Engineer: The target is the 50S ribosomal protein L7 serine acetyltransferase from Ktedonobacterales, and the binder is a 63-residue miniprotein.

Target sequence: MSGLALKIQVDDEIELRLNEVRYADEYLALILRNLEYLQEWMPWAAFEQTPTSLRAYMQNTMLQFVEGKGLPTNLWYRGQFAGTIGFSRMSHEQRMAEIGYWLDKDLQGRGIITKACRTLVDYAFQEYGFNKVEIHAAAGNKPSRSVAERLGFTQEGILRQVEWLKGKPHDMVVYGMLASEWTHK

Starting binder: MDEADELHKELKKAKNPEEVEKVARKAKRMYDRLSRSGGDNSNSDAYFFLYFLALEILEKMRE

Folding the sequences together gives this model.
């Protein structure tokens, strides 16, 4: 799988690249400078990220990509590794994908994730022929929820107490978008 | 994530390779189970990184 190259151009400043191991140092640096923020919302951030563990993680997500189970892309802003956004899960049997994301704290509030999400919804419907895209966000994570709401996703439900952060359970809101509803191009 | 926190505490108290291996196996099982259920990768990723933390400690004990 070495040498796979996928770049999805969002606009002049934003592109999405596969989660290739060659970017591991930049990925780790990004995690570390965002660690307090990530620990607030991401269960995995509670445990130390090392070069070894992060490379293993990146390799595992690339294997899932080859198996058709995810699209592990990262967001690059003006040539710098700036976040993650991709299909955290997809199923060709169900014709659906789930988008997951986080962005460098210093780049939030600029519409960057919304633009990248729009491009990925287009990609799911046009390139994969999927019928549905989902976004899941913790009920208290208003910035993450706002992305789905701005893009016109339907709130389909609340999964109670499914995400554990610092020993406490949190609700997850499920948002969905159907191919027949999607009018953005 | 009470279980991941408990495994992490167990790992910190581990005195020998056998105890560390037990934590690693538990973390791997949790990762595999959550990954198969489909959906929330954030919870399964927590067990992924805990598993590798245990493996790194195990490697250090064998040096």
């Amino acid at each position: 799988m070495s040498g796979l190259a996928l770049k999805i151009q969002v606009d002049d400043e934003i592109e999405l690249r596969l989660n290739e191991v060659r970017y591991a140092d930049e990925y780790l640096a990004l995690i570390l400078r965002n660690l307090e923020y990530l620990q607030e919302w991401m269960p995995w951030a509670a445990f130390e990220q090392t070069p070894t563990s992060l490379r293993a993680y990146m390799q595992n997500t690339m294997l899932q990509f080859v198996e058709g189970k995810g699209l592990p892309t990262n967001l690059w802003y003006r040539g710098q590794f700036a976040g993650t956004i991709g299909f955290s899960r997809m199923s060709h049997e169900q014709r659906m994908a789930e988008i997951g994301y986080w962005l460098d704290k210093d780049l939030q509030g600029r519409g960057i994730i919304t633009k990248a999400c729009r491009t990925l919804v287009d990609y799911a419907f046009q390139e994969y022929g999927f019928n549905k895209v989902e976004i899941h966000a913790a009920a208290g994570n208003k910035p993450s929820r706002s992305v789905a709401e701005r893009l016109g996703f339907t709130q389909e439900g609340i999964l109670r107490q499914v995400e554990w952060l610092k020993g406490k359970p949190h609700d997850m809101v499920v948002y969905g978008m159907l191919a027949s509803e999607w009018t953005h191009k | 994530m009470d279980e991941a926190d408990e495994l992490h505490k167990e790992l910190k108290k581990a005195k020998n390779p056998e105890e560390v291996e037990k934590v690693a196996r538990k973390a791997k099982r949790m990762y595999d189970r959550l990954s198969r259920s489909g959906g929330d990768n954030s919870n399964s990723d927590a067990y992924f990184f805990l598993y590798f933390l245990a493996l790194e400690i195990l490697e250090k004990m064998r040096e």

Analyst: Every structure and every binding outcome discussed here is computed; none has been measured.

Engineer: Trial 1 makes one substitution in the starting binder, phenylalanine 49 to leucine, in the third helix. What does the old side chain touch, and what happens?

Analyst: Phe49 sits among the target's Trp44, Gln49, Ser53, Leu54 and Tyr57, a broad and partly aromatic patch. With leucine there, the binder is predicted to bind far worse, and the starting design remains the incumbent. The model no longer gives a trustworthy placement for the binder, so there are no new contacts to read. A likely reason is that leucine, smaller and not aromatic, cannot fill the space the phenyl ring occupied.

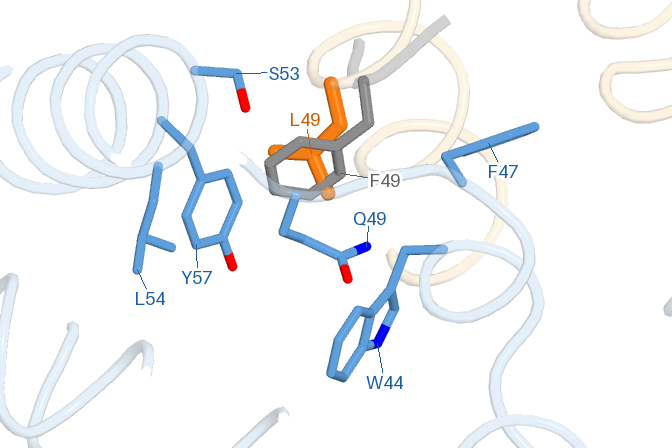
The binder's phenylalanine 49 (gray) to leucine (orange), with the target's Trp44, Phe47, Gln49, Ser53, Leu54 and Tyr57 in blue. These views use one predicted model apiece and draw its polar contacts as dashes; some don't hold up in repeat predictions, and the text doesn't count them.

Engineer: Trial 2 combines three substitutions: aspartate 2 to proline in the N-terminal loop, and serine 42 to asparagine and phenylalanine 52 to methionine in helix 3. What are the old residues doing?

Analyst: Asp2 lies against the target's Trp164 and Gly167, Ser42 against its Pro43, and Phe52 against its Ser53 and Ala56. Predicted binding is improved for the trio, which becomes the incumbent, so all three substitutions are carried forward.

The new contacts largely repeat the old ones. Pro2 keeps Trp164 but leaves Gly167, Asn42 still meets Pro43, and Met52 still covers Ser53 and Ala56. Nearby, the binder's Ala46 now also reaches the target's Trp44, and the binder's Asp40 is no longer close to the target's Glu163, which carries the same negative charge. Easing that repulsion may help, but the trial cannot say which substitution matters.

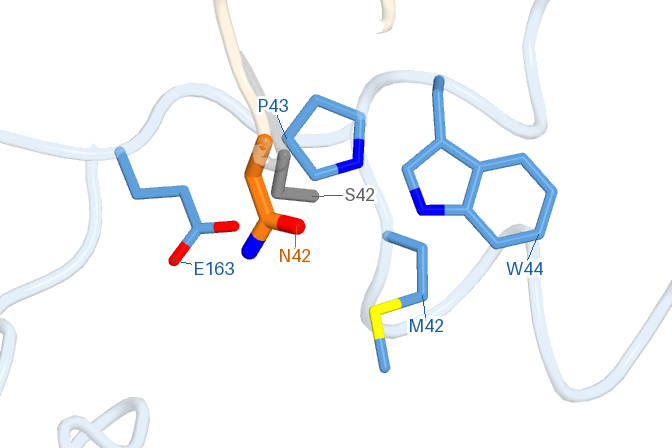
The binder's serine 42 to asparagine, near the target's Met42, Pro43, Trp44 and Glu163.

Engineer: Trial 3 takes asparagine 43 to methionine, also in helix 3. How engaged is the asparagine?

Analyst: Only lightly: in the incumbent it grazes the target's Pro43 and Val162. Methionine raises the predicted affinity, and this single substitution joins the incumbent.

Met43 lies against the target's Pro43, Glu163 and Trp164. A longer, nonpolar side chain probably suits the proline and tryptophan better than a short polar one. The surroundings shift too. The binder's Asn41 trades a hydrogen bond to the backbone of Ser88 for one to Glu98, Met1 leaves Pro43, and Asp40 is close to Glu163 again. The gain therefore comes despite the return of that like-charge pair.

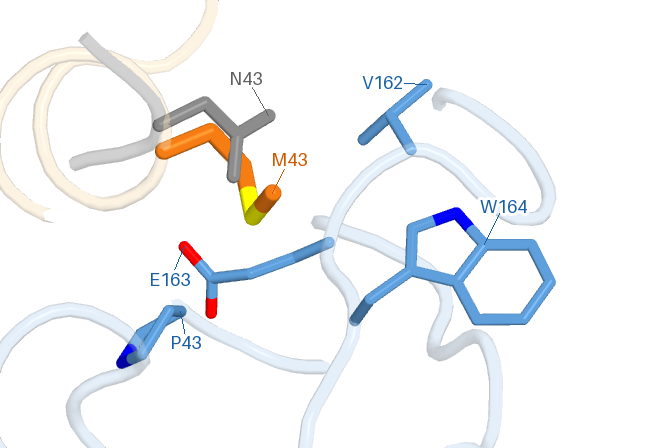
The binder's asparagine 43 to methionine, with the target's Pro43, Val162, Glu163 and Trp164.

Engineer: Trial 4 has three substitutions: aspartate 5 to tyrosine in helix 1, tyrosine 31 to phenylalanine in helix 2, and alanine 46 to arginine in helix 3. What is at stake at each position?

Analyst: Asp5 hydrogen-bonds to the backbone of the target's Gly167. Tyr31 hydrogen-bonds to Asn60 and Gln64. Ala46 nestles against Pro43, Trp44 and Phe47.

Together, the changes are predicted to make binding far worse, and the incumbent stays. The binder settles in a different pose, where Tyr5 meets the target's Glu67 and Arg46 meets Phe65 and Val66 and hydrogen-bonds to Tyr128. Phe31 has no steady partner. A large, charged arginine is probably a poor replacement for a small alanine held between nonpolar side chains, but the other two substitutions may share the blame.

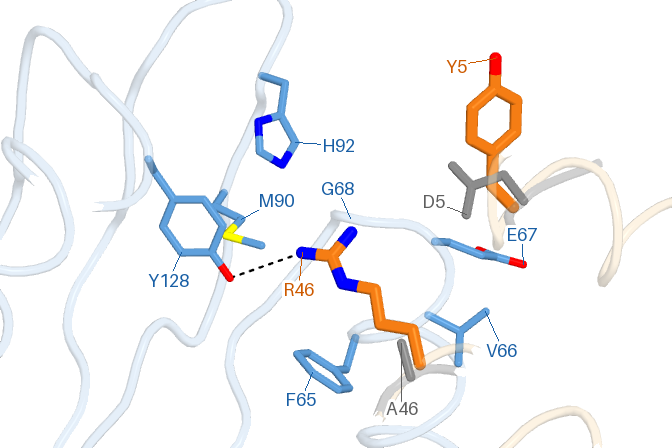
The binder's alanine 46 to arginine and aspartate 5 to tyrosine, with the old binder laid onto the new pose, near the target's Phe65, Val66, Glu67, Gly68, Met90, His92 and Tyr128.

Engineer: Trial 5 is asparagine 41 to serine, at the start of helix 3. Does asparagine have much to lose?

Analyst: On paper, yes. It hydrogen-bonds to the target's Ser88 and Glu98 and rests against Ser88. Yet predicted binding is essentially unchanged, and the incumbent keeps its asparagine. Ser41 only brushes Ser88 and Glu98, as expected of a shorter side chain. Those polar contacts seem to add little to the prediction.

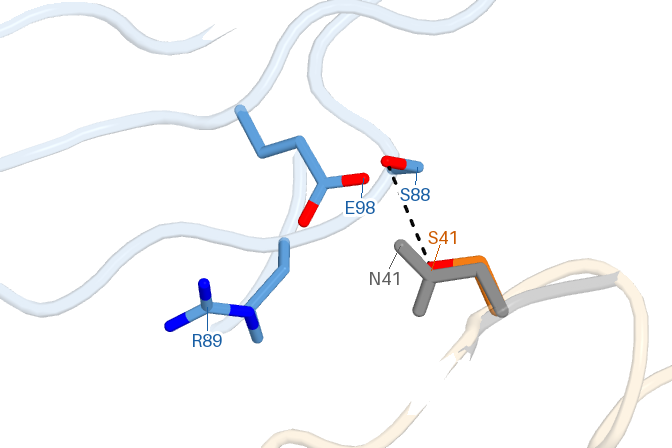
The binder's asparagine 41 to serine, with the target's Ser88, Arg89 and Glu98.

Engineer: Trial 6 moves one residue along, with asparagine 42 to tyrosine. What does Asn42 hold?

Analyst: It touches the target's Pro43, Trp44 and Glu163, and hydrogen-bonds to Glu163. With tyrosine, predicted affinity decreases, so the asparagine stays.

Tyr42 actually touches more of the target, adding Met42 to the same three neighbors. What disappears is the hydrogen bond to Glu163, along with the binder's Asp40 resting against that glutamate. The larger ring may disturb a compact polar arrangement, and the added contact does not make up for it.

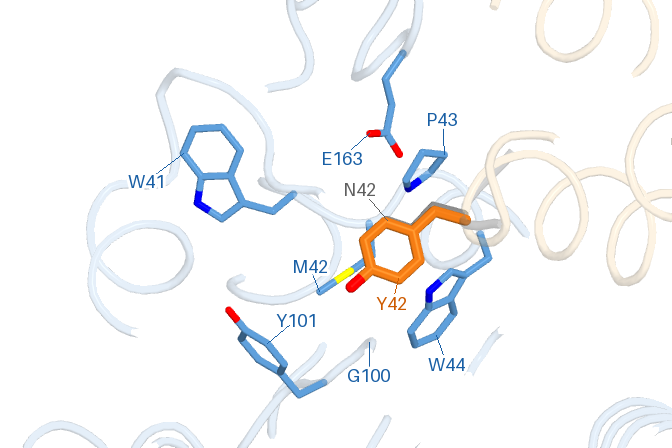
The binder's asparagine 42 to tyrosine, near the target's Trp41, Met42, Pro43, Trp44, Gly100, Tyr101 and Glu163.

Engineer: Trial 7 is leucine 53 to asparagine, further down helix 3. Is that leucine part of the contact surface?

Analyst: Marginally; it skims the target's Glu48. Making it polar leaves predicted binding about the same, and the incumbent is retained. Asn53 skims Phe47 and Glu48. Elsewhere, Asn42 gains a hydrogen bond to Trp44 while Asn41 loses the one to Glu98. A position this peripheral probably has little influence either way.

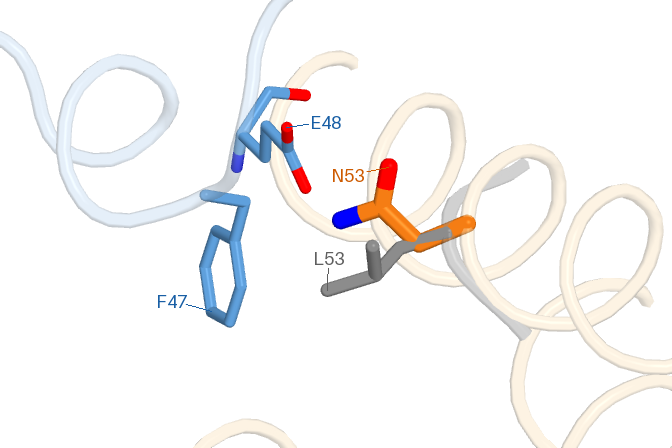
The binder's leucine 53 to asparagine, with the target's Phe47 and Glu48.

Engineer: Trial 8 pairs alanine 4 to proline, at the start of helix 1, with serine 35 to glutamate in helix 2. What do those two contact?

Analyst: Very little: Ala4 just reaches the target's Phe47, and Ser35 has no steady partner. The pair is predicted to bind better, and both substitutions enter the incumbent.

Pro4 now rests firmly against Phe47, and Glu35 hydrogen-bonds to Gln64. The binder's Glu3 takes up a place against Trp164 as Pro2 leaves it, and Asp5 reaches Lys166, including its backbone. Asn42 loses touch with Trp44. Two idle positions gain suitable partners, one nonpolar and one polar, which plausibly explains the gain, though their shares cannot be separated.

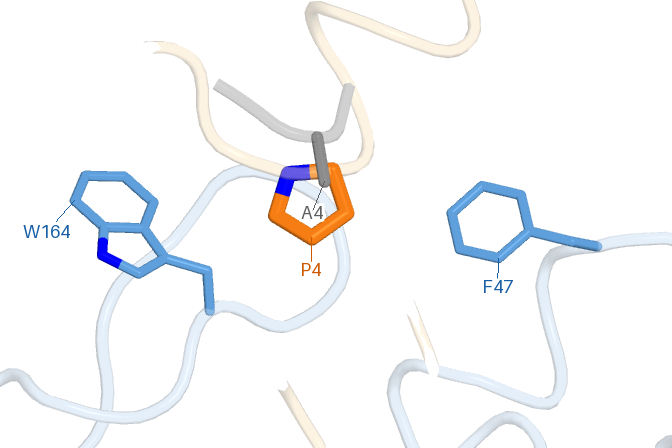
The binder's alanine 4 to proline, with the target's Phe47 and Trp164.

Engineer: Trial 9 puts asparagine 41 to serine into this new incumbent. Have the asparagine's contacts changed?

Analyst: It now hydrogen-bonds to the target's Arg89 as well as to Ser88 and Glu98. Even so, the swap leaves predicted affinity about where it was, and the incumbent does not change. Ser41 only lightly meets all three residues. As before, these polar contacts appear to be dispensable in the prediction.

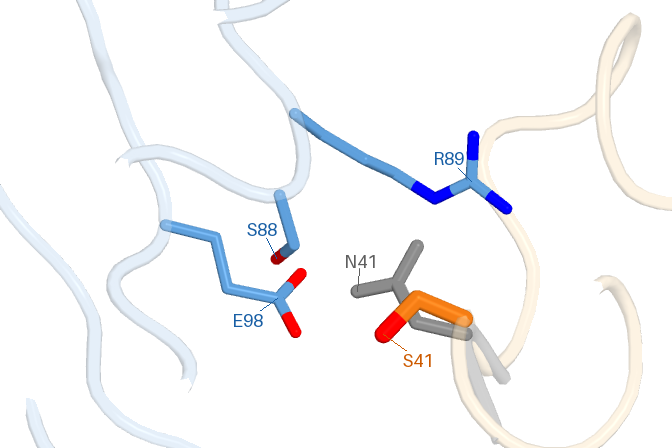
The binder's asparagine 41 to serine in the newer incumbent, with the target's Ser88, Arg89 and Glu98.

Engineer: Trial 10 groups glutamate 35 to serine, glycine 39 to alanine in the loop before helix 3, and leucine 50 to glutamate in helix 3. What does each contribute beforehand?

Analyst: Glu35 hydrogen-bonds to the target's Gln64, Gly39 hydrogen-bonds through its own backbone to Arg89, and Leu50 lies against Phe47. The combination is predicted to bind far worse, and the incumbent holds.

All three contacts fade: Ser35 and Ala39 have no steady partner, and Glu50 merely grazes Phe47. A charged side chain is a poor match for a phenylalanine, which may be part of the problem, but the trial does not isolate any of the three.

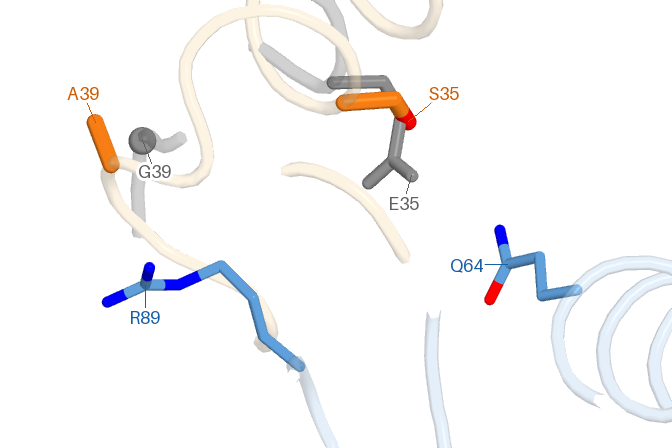
The binder's glutamate 35 to serine and glycine 39 to alanine, with the target's Gln64 and Arg89.

Engineer: Trial 11 changes position 50 alone, leucine 50 to valine, where the leucine rests against Phe47. How does that fare?

Analyst: Predicted binding is unchanged to within a small margin, and leucine stays. Val50 still lies against Phe47, so a somewhat smaller nonpolar side chain seems to serve there. Asp5 loses its contacts with Lys166, without a visible penalty.

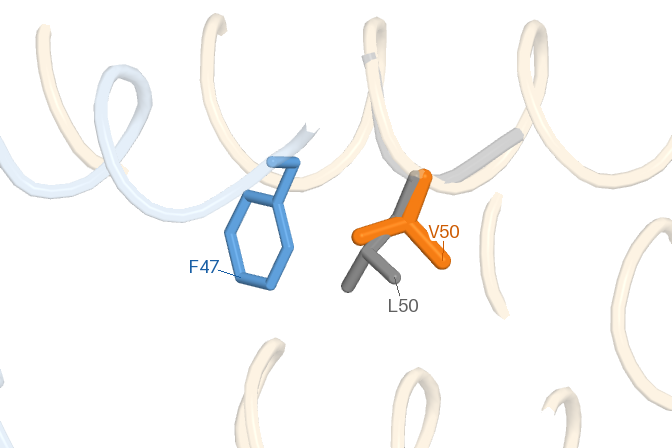
The binder's leucine 50 to valine, with the target's Phe47.

Engineer: Trial 12 joins arginine 25 to alanine in helix 2, aspartate 40 to serine in the loop before helix 3, and asparagine 41 to serine. What are the starting contacts?

Analyst: Arg25 has none. Asp40 rests against the target's Glu163 despite their matching charges, and Asn41 hydrogen-bonds to Ser88, Arg89 and Glu98. The trio comes out level with the incumbent, which is kept.

Ser40 hydrogen-bonds to Glu163, and Ser41 keeps its bonds to Ser88 and Arg89. Asn42, however, draws away from Glu163. Removing a like-charge pair might be expected to help, but the contacts do not show why no gain appears.

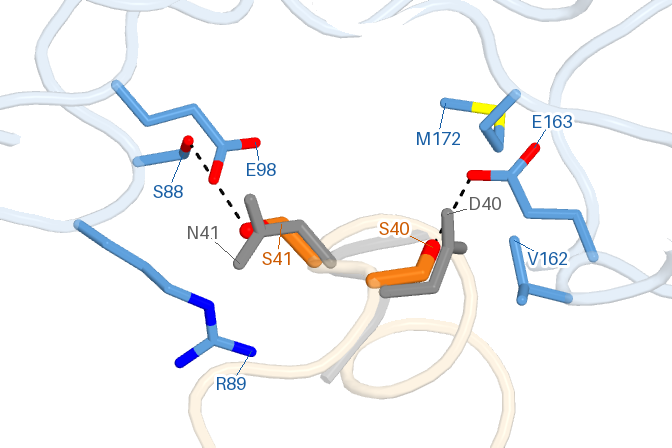
The binder's asparagine 41 to serine and aspartate 40 to serine, with the target's Ser88, Arg89, Glu98, Val162, Glu163 and Met172.

Engineer: Trial 13 keeps aspartate 40 to serine but couples it with histidine 8 to aspartate in helix 1. Where does His8 sit?

Analyst: Against the target's Phe47, while Asp40 is again beside Glu163. The pair is predicted to bind about as well as the incumbent, which stays. Asp8 still touches Phe47, and Ser40 hydrogen-bonds to Glu163. Asn42 swaps Glu163 for Trp44. That exchange may balance out, though the contacts do not settle it.

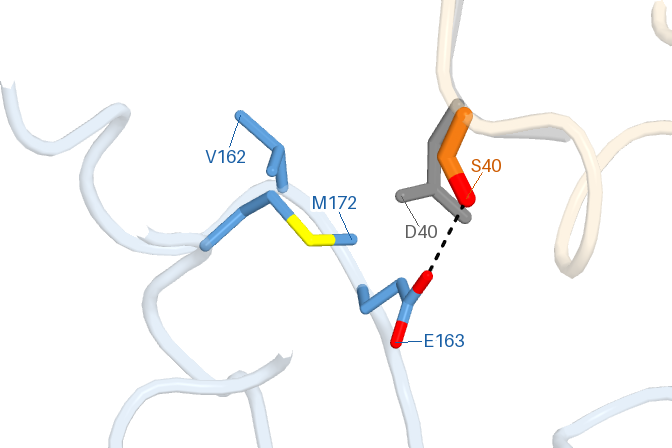
The binder's aspartate 40 to serine, with the target's Val162, Glu163 and Met172.

Engineer: Trial 14 is methionine 30 to glutamate in helix 2. Does Met30 meet the target at all?

Analyst: No, and neither does Glu30. Predicted affinity barely moves, and the incumbent stands. The one recorded shift is that Asp5 no longer rests against Lys166. With no direct contact before or after, a small effect is unsurprising.

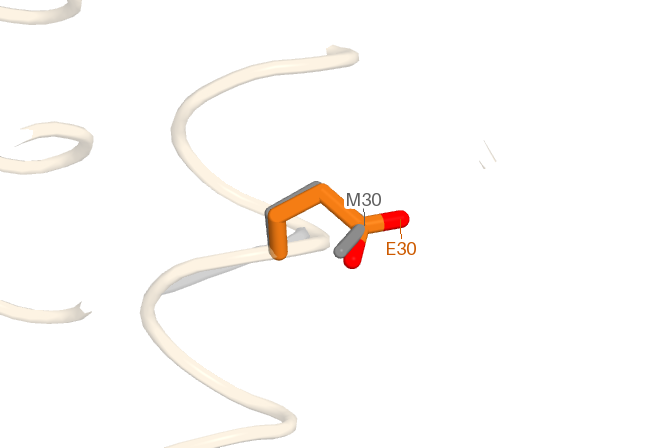
The binder's methionine 30 to glutamate, with no target residue close enough to be drawn.

Engineer: Trial 15 has just aspartate 40 to serine and asparagine 41 to serine. Asp40 faces Glu163, and Asn41 bonds to Ser88, Arg89 and Glu98. What does the prediction say?

Analyst: It finds no real difference, and the incumbent is kept. Ser40 hydrogen-bonds to Glu163, Ser41 retains only Arg89, and the binder's Ser44 picks up a hydrogen bond to Arg89. Asn42 again loses its contact with Glu163. Small polar residues seem interchangeable along this edge.

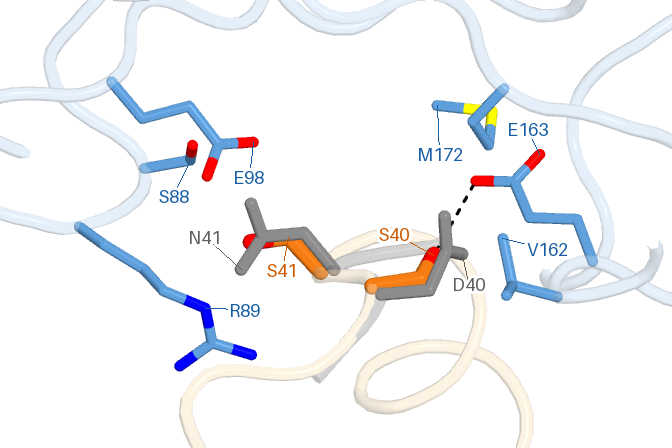
The binder's asparagine 41 to serine and aspartate 40 to serine, without other substitutions, with the target's Ser88, Arg89, Glu98, Val162, Glu163 and Met172.

Engineer: Trial 16 pairs asparagine 42 to serine with alanine 46 to isoleucine, both in helix 3. What do they touch in the incumbent?

Analyst: Asn42 meets the target's Pro43 and Glu163, with a hydrogen bond to Glu163; Ala46 sits against Pro43 and Trp44. Predicted binding is greatly reduced, and the incumbent survives. The model cannot place this variant reliably, so its contacts are unknown. Isoleucine may be too bulky for alanine's place, but the pair leaves that unproven.

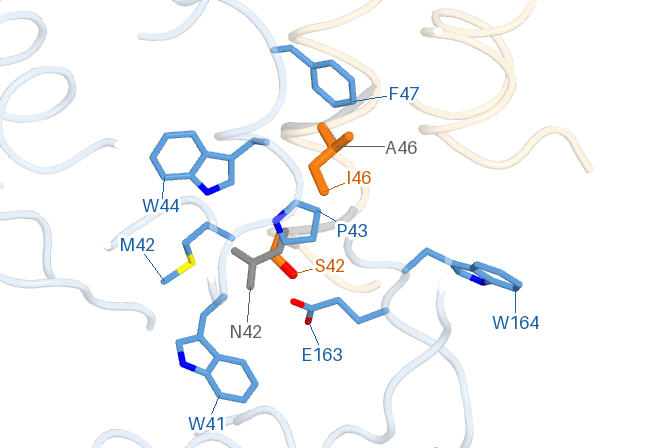
The binder's alanine 46 to isoleucine and asparagine 42 to serine, laid onto the earlier design's pose, near the target's Trp41, Met42, Pro43, Trp44, Phe47, Glu163 and Trp164.

Engineer: Which design finishes best, then?

Analyst: The incumbent from trial 8. It carries proline 2, proline 4, glutamate 35, asparagine 42, methionine 43 and methionine 52, and is predicted to bind far better than the starting design.

Final binder: MPEPDELHKELKKAKNPEEVEKVARKAKRMYDRLERSGGDNNMSDAYFFLYMLALEILEKMRE

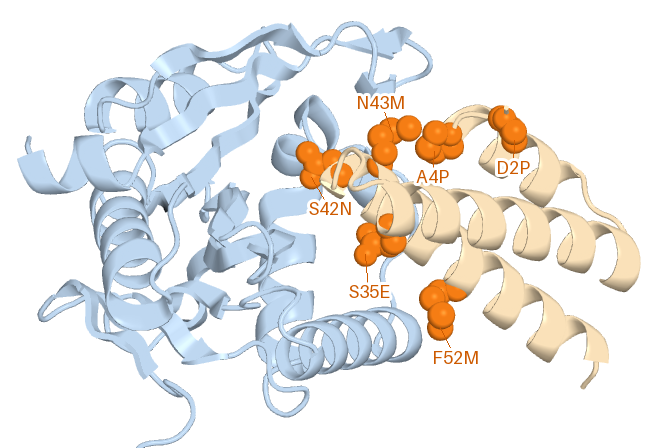
The whole final complex, target in pale blue and binder in pale orange, with the side chains that differ from the start as orange spheres.

Engineer: What does this target want from a binder?

Analyst: The predictions favor a third helix that presents mostly nonpolar side chains to the target's Pro43, Trp44, Phe47 and Tyr57 region. Position 49 needs a phenylalanine, since leucine alone is predicted to be very costly. Position 43 favors methionine over asparagine, also shown by a single substitution. Position 50 accepts leucine or valine against Phe47; glutamate appears only in a failing trio, so avoiding charge there is a reasonable but unproven rule.

Position 46 is best left as alanine. Arginine and isoleucine each appear in a much weaker combination, though neither is tested alone. At position 42, asparagine is favored over tyrosine; serine is less clear, because it is always changed alongside other residues. Methionine 52 arrives in a successful group, so its own value is unknown.

Around the edge, proline 4 and glutamate 35 are worth keeping as a pair. Positions 40 and 41 tolerate serine, and extra polar contacts there bring no predicted gain. Asp45, Phe48 and Glu56 also touch the target in the final model, but no trial tests them. The main things to avoid are shrinking the aromatic at 49, enlarging 46, and judging a substitution by its number of contacts: tyrosine 42 touches more of the target and is still predicted to bind worse.